Q: The target is the regulatory protein RecX from Bifidobacteriaceae: MISVENFLRSHKPVNSSSGNKKSIKQVDTSKANDFDSCKEAALRILDYAARSSYDLKNRLLIKGYEENTVDTVVNRLEELHLIDDKRYIQTFIQSCASRMLGEHATRVELQRKGIPLTVSSPLLQEARENGVFEEAAWQLGRKVASRTRNLDLLVRKRRFFSAGARKGHDLSVIKEIYEELFTNNEE

The starting design is a 63-residue minibinder: MLTEEQFERFYYIMQRRLYRLYRQGASEEEKERVVERVIAKGREAERDPAKAEEILRRLEAEN

In silico complex, binder last:
Amino acid sequence: MISVENFLRSHKPVNSSSGNKKSIKQVDTSKANDFDSCKEAALRILDYAARSSYDLKNRLLIKGYEENTVDTVVNRLEELHLIDDKRYIQTFIQSCASRMLGEHATRVELQRKGIPLTVSSPLLQEARENGVFEEAAWQLGRKVASRTRNLDLLVRKRRFFSAGARKGHDLSVIKEIYEELFTNNEE
Amino acid sequence: MLTEEQFERFYYIMQRRLYRLYRQGASEEEKERVVERVIAKGREAERDPAKAEEILRRLEAEN
Repeated sequence: MISVENFLRSHKPVNSSSGNKKSIKQVDTSKANDFDSCKEAALRILDYAARSSYDLKNRLLIKGYEENTVDTVVNRLEELHLIDDKRYIQTFIQSCASRMLGEHATRVELQRKGIPLTVSSPLLQEARENGVFEEAAWQLGRKVASRTRNLDLLVRKRRFFSAGARKGHDLSVIKEIYEELFTNNEE
Repeated sequence: MLTEEQFERFYYIMQRRLYRLYRQGASEEEKERVVERVIAKGREAERDPAKAEEILRRLEAEN
């Protein structure tokens, strides 16, 4: 078993803003199968930002590394816990919820990140069961209620429901929040 | 005024159209135009309830 320290021995971290949007430099074809070259490219990508194994693999393939070499490097990074897809996805779900996105919109964003449904669905289910998306919907409701408090009720309803649809929330949840935050005046 | 069923149908029309655009990677401008169009049709239906069902059926048929 290789240690993290041995794996990192030759790596030089990237510590500058030079990691901004730059054109992707293709690897020399003589190095497309070179484990050490691919390893260094992967580590430089990770110095810039946390990545899923799927995003990292795609970036290495785009650079021109051969698929078997990429798979070997990525598997080693997972074994050494230098990438952690579960933690990445959980953090991504929380980021979506902080933008008040519902579960469906979050699922679509994970798919656009190249993460398979078989991997993302259980974690989305955990987040749903923990109330993550319900809390995001309540946050949206409170925001819209505050911003529209001087408006006619019909206008407030239209604004809130369109925001709920745009953010990907279930209609049943939006209706519940609407009744509690906009119409809960005792009759 | 729209019935509760008619209002809910506008909500589902908006969500269905937005989700299609999300899957296609559409721009924020394209998504905004869809939202504005569905809202405008909802307001038209509210101003003329006699035409609300026709408006909804047309939107649902256009998919």

Where do they meet?

A: The binder's first helix lies across the target's H104, V108 and the stretch from K157 to K175, which is rich in positive charge. Its second helix approaches the target's R158. Below, residues numbered above 100 are the target's and the rest are the binder's. All structures and binding changes here are computed predictions, not observations. Each step is compared with the parent, the best design so far.

Q: The first replacement is I39->L, in the second helix, where isoleucine grazes the target's S162. What happens?

A: Predicted binding is essentially unchanged, and the parent stays. Leucine brushes R158 and S162, probably too lightly for its shape to matter.

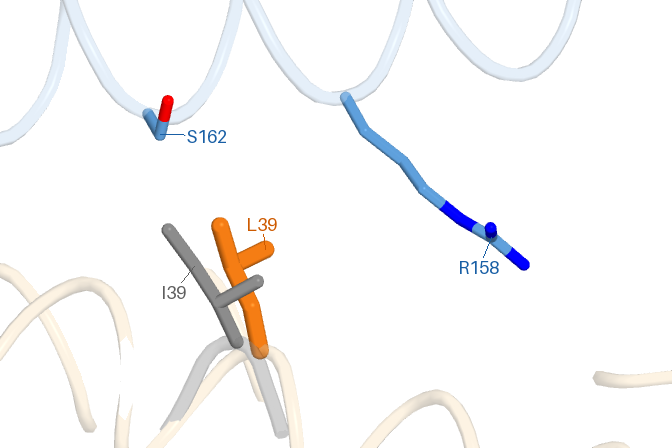
I39->L beside the target's R158 and S162, with the old side chain gray, the new one orange and target residues blue. The close-ups each come from a single predicted structure, whose polar contacts are dashed; the text goes by what most predictions agree on, which may be fewer bonds.

Q: What about Y19->M, in the first helix? The tyrosine rests against the target's H104.

A: The modelled interaction gets much stronger, and this becomes the parent. Methionine contacts H104, A105, V108 and G168, suggesting that a flexible, nonpolar chain fits this patch better than a rigid ring. Elsewhere, Q15 reaches G168, R23 meets V108, and E32 forms a salt bridge with R166.

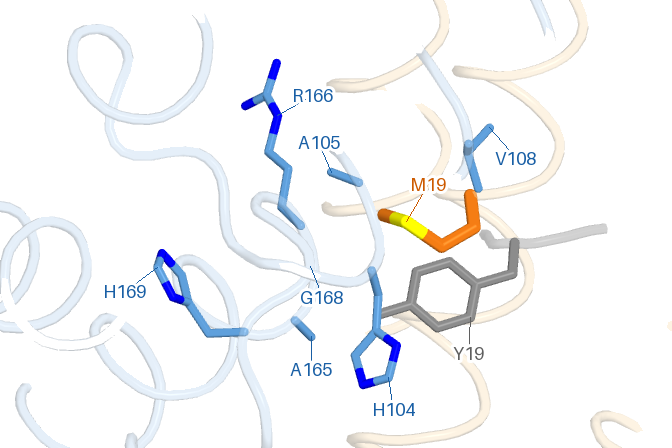
Y19->M among target residues including H104, A105, V108 and G168.

Q: Next is E4->K, near the start of the first helix. In this parent, the glutamate just brushes the target's K175.

A: That is predicted to diminish binding. Lysine finds no lasting contact, and Y11 loses touch with I174. The nearby K157 and K175 probably repel another positive charge.

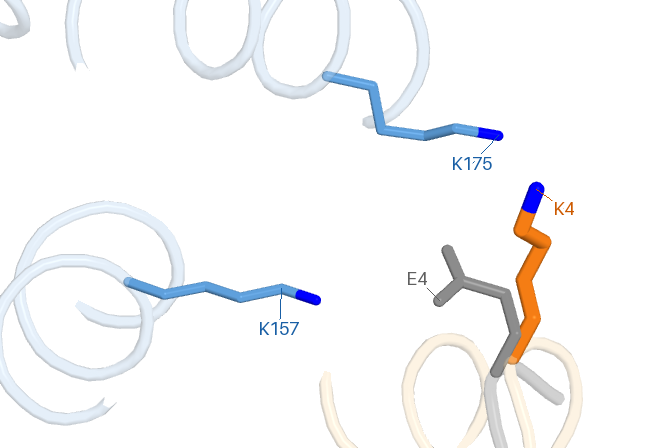
E4->K with the target's K157 and K175.

Q: M14, in the first helix, lies against the target's S162 and A165. How does M14->Q fare?

A: It is a far poorer predicted binder, with no reliable placement on the target. Glutamine is similar in size, so the likely trouble is a polar amide where a nonpolar chain covered A165.

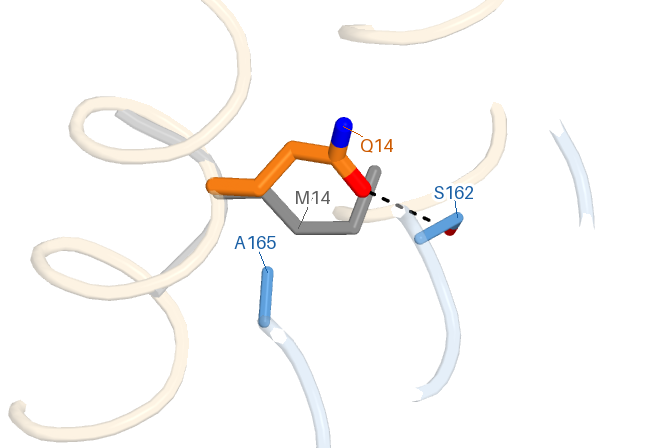
M14->Q with the target's S162 and A165.

Q: And Y11->E/K31->A? Y11 contacts the target's F161, G164, A165, L171 and I174, and hydrogen-bonds to the backbone of G164, A165 and H169. K31, in the second helix, grazes R166.

A: The modelled interface deteriorates sharply, leaving the binder's position uncertain. Putting a charge into the tyrosine's largely nonpolar pocket is the likelier cause, though the two replacements are not separated.

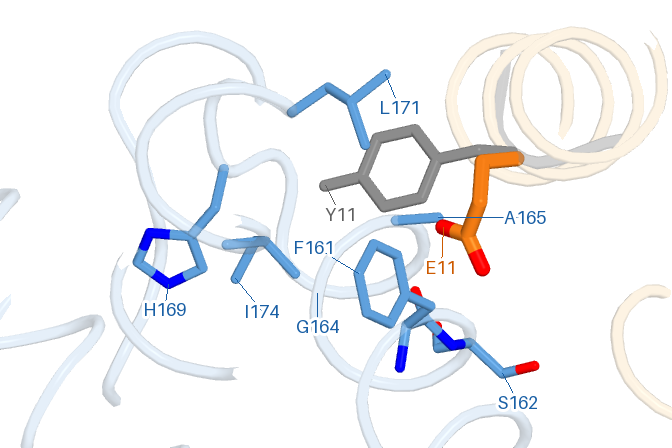
Y11->E laid onto the parent's pose, with target residues including F161, A165 and L171.

Q: The next step is F7->V/E8->M/Y11->N. Besides Y11 in its pocket, F7 lies against the target's K157 and F161, while E8 touches L171 and pairs with K175.

A: The modelled interaction gets much weaker, and no dependable arrangement emerges. Two aromatic rings and a salt bridge go at once, so the loss may be shared among them.

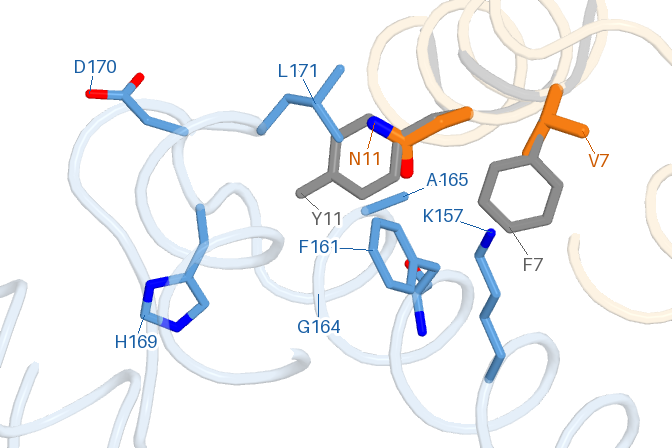
Y11->N and F7->V laid onto the parent's pose, with target residues including K157, F161 and L171.

Q: What does K31->W do, given the lysine's light contact with the target's R166?

A: It is predicted to diminish binding greatly, and the complex cannot be modelled with confidence. So slight a contact does not explain this; the bulky ring may crowd the interface or disturb the binder's helices.

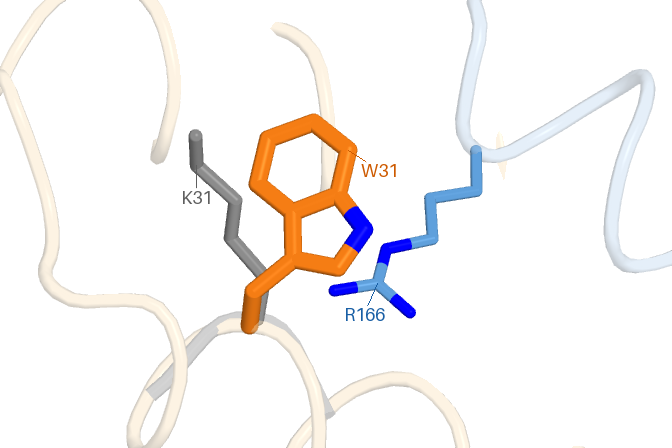
K31->W laid onto the parent's pose, near the target's R166.

Q: Consider F7->M/M14->Q. F7 sits on the target's K157 and F161, and M14 on S162 and A165.

A: This is a much poorer predicted binder, with no trustworthy binding position. M14->Q does as much alone, so the step says little about methionine at position 7.

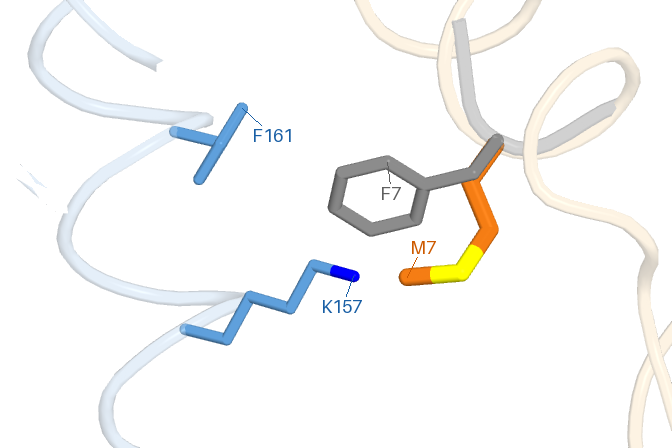
F7->M laid onto the parent's pose, with the target's K157 and F161.

Q: How about Y11->W/L18->Y/Y22->K, all in the first helix? Y11 fills its pocket, L18 leans on the target's R166, and Y22 touches A105.

A: The modelled interface deteriorates severely, and the binder has no clear placement. Tryptophan is larger than tyrosine and lacks its hydroxyl, so it may not fit, but either other replacement could contribute.

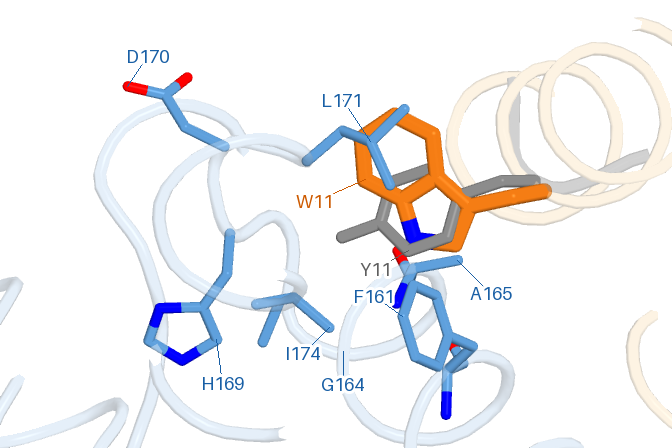
Y11->W laid onto the parent's pose, with target residues including F161, G164, H169 and L171.

Q: Then Q15->N/E28->R/E46->I. Q15 touches the target's A165 and G168 and hydrogen-bonds to the H169 backbone. In the second helix, E28 pairs with R166 and E46 with R158.

A: The modelled interaction gets far weaker, with no credible docking. Two acids that faced arginines are gone, and asparagine may be too short for the backbone bond. Their shares cannot be told apart.

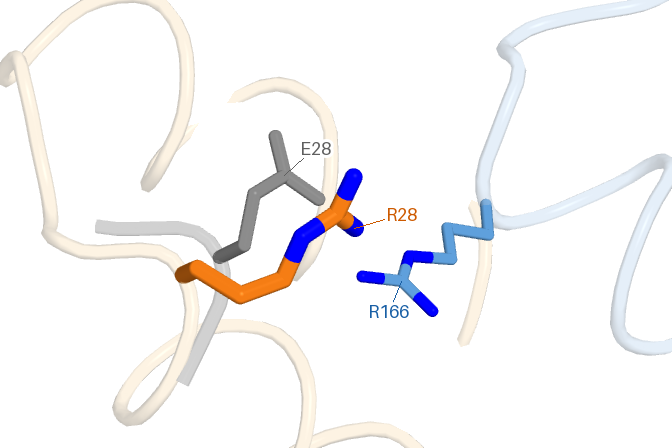
E28->R laid onto the parent's pose, beside the target's R166.

Q: What follows from E4->W/Y22->K/R23->K? These first-helix residues graze the target's K175, touch A105 and touch V108, respectively.

A: Together they are predicted to boost binding, and all three pass into the new parent. W4 contacts K157, F161, K175 and Y178. K22 lies along A105, V108 and E109, forming a salt bridge with E109. K23 keeps the V108 contact and adds a hydrogen bond, involving backbone, with R112. Lysine plausibly suits position 22 because its stem covers nonpolar surface while its tip meets an acid, but no single replacement can take the credit.

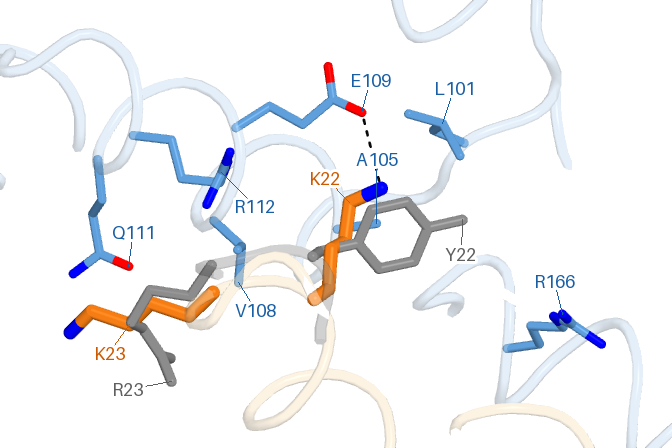
Y22->K and R23->K with target residues including A105, V108, E109 and R112.

Q: Y12, in the first helix, rests on the target's L171. What does Y12->F change?

A: The modelled interaction holds about level, so the parent is kept. Phenylalanine touches L171 too, which suggests the hydroxyl adds little.

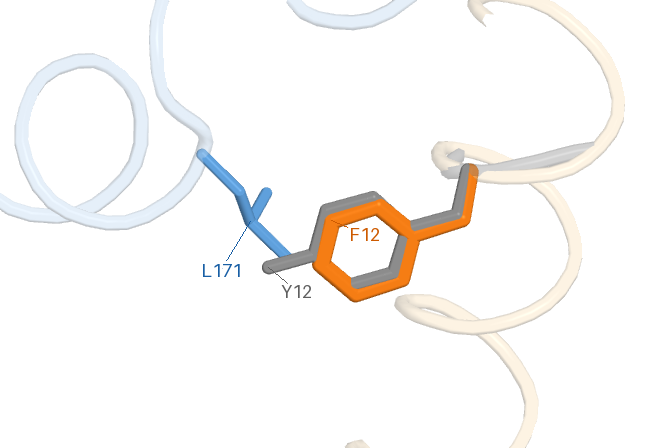
Y12->F beside the target's L171.

Q: And E28->R alone, where the glutamate forms a salt bridge with the target's R166?

A: The variant is a poorer predicted binder. R28 makes no stable contact, and E32 also loses its bridge to R166. Repulsion between the arginines is the likely reason.

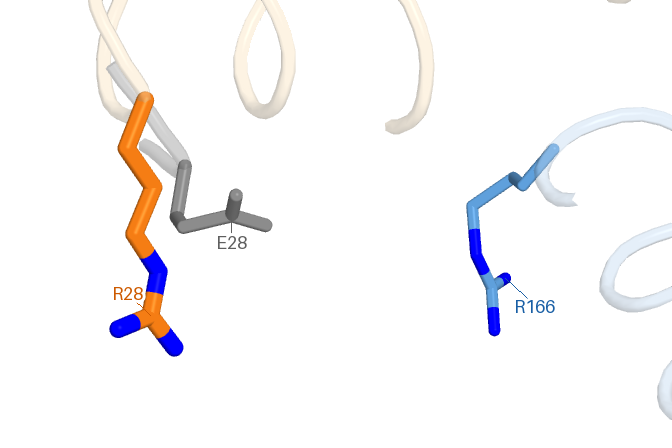
E28->R beside the target's R166.

Q: Take E8->L/E28->T/E46->G. These glutamates pair with the target's K175, R166 and R158, respectively, and E8 also touches L171.

A: The modelled interface deteriorates greatly. The binder sits differently, and none of the new residues holds a contact. The acids probably help collectively to orient it on this positive surface, and glycine may also loosen the second helix.

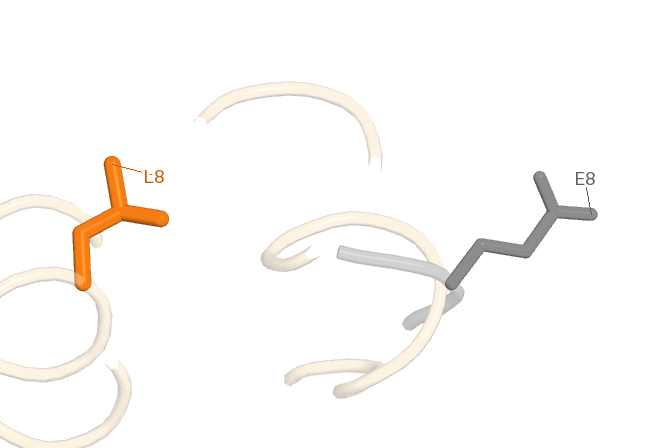
E8->L, with the parent laid onto the variant's pose and no target residue close enough to draw.

Q: What about W4->D/Y12->L? W4 contacts the target's K157, F161, K175 and Y178, and Y12 touches L171.

A: The modelled interface improves, making this the parent. D4 forms a salt bridge with K157, and L12 keeps the L171 contact. F7 gains R158 and E8 settles against K175, while M14 loses S162 and E28 loses its bridge to R166. An acid may suit these target lysines better than a large ring, though the gain could also come from L12.

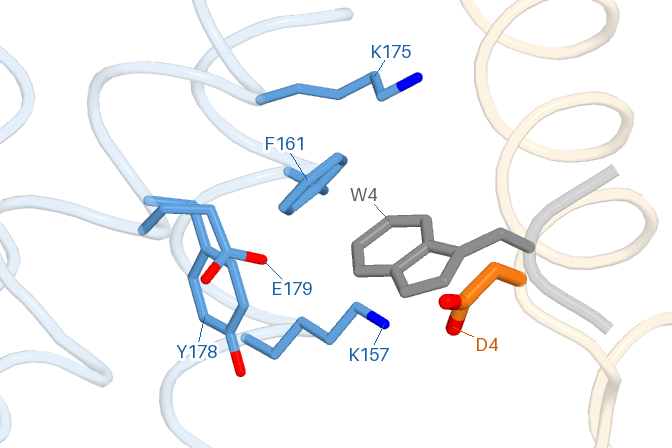
W4->D with target residues including K157, F161, K175 and Y178.

Q: Which design is best overall?

A: That one, a far better predicted binder than the start, with a confidently modelled interface. Relative to the start it carries E4->D/Y12->L/Y19->M/Y22->K/R23->K: MLTDEQFERFYLIMQRRLMRLKKQGASEEEKERVVERVIAKGREAERDPAKAEEILRRLEAEN

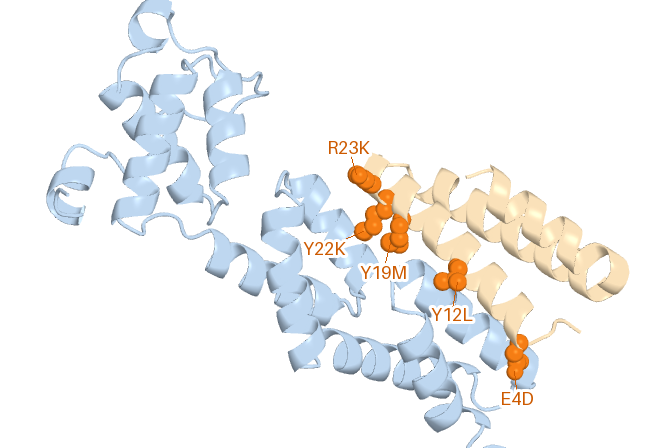
The final complex, with the target pale blue, the binder pale orange and side chains that differ from the start as orange spheres.

Q: What does this target want from a binder?

A: The predictions favor a helix presenting nonpolar side chains, flanked by matching charges. The clearest evidence supports methionine at 19, against the target's H104, A105 and V108, and methionine at 14, over A165. F7 on the target's F161, Y11 in its pocket and Q15 at the H169 backbone also appear to carry the interface, although they are replaced only in combinations.

Acids at binder positions 4, 8, 32 and 46 match the target's K157, K175, R166 and R158, and lysine at 22 matches E109. Position 12 accepts tyrosine, phenylalanine or leucine, and 39 either isoleucine or leucine. The predictions argue against positive charge at 4 or 28, glutamine at 14, tryptophan at 31, and removing several interface acids together.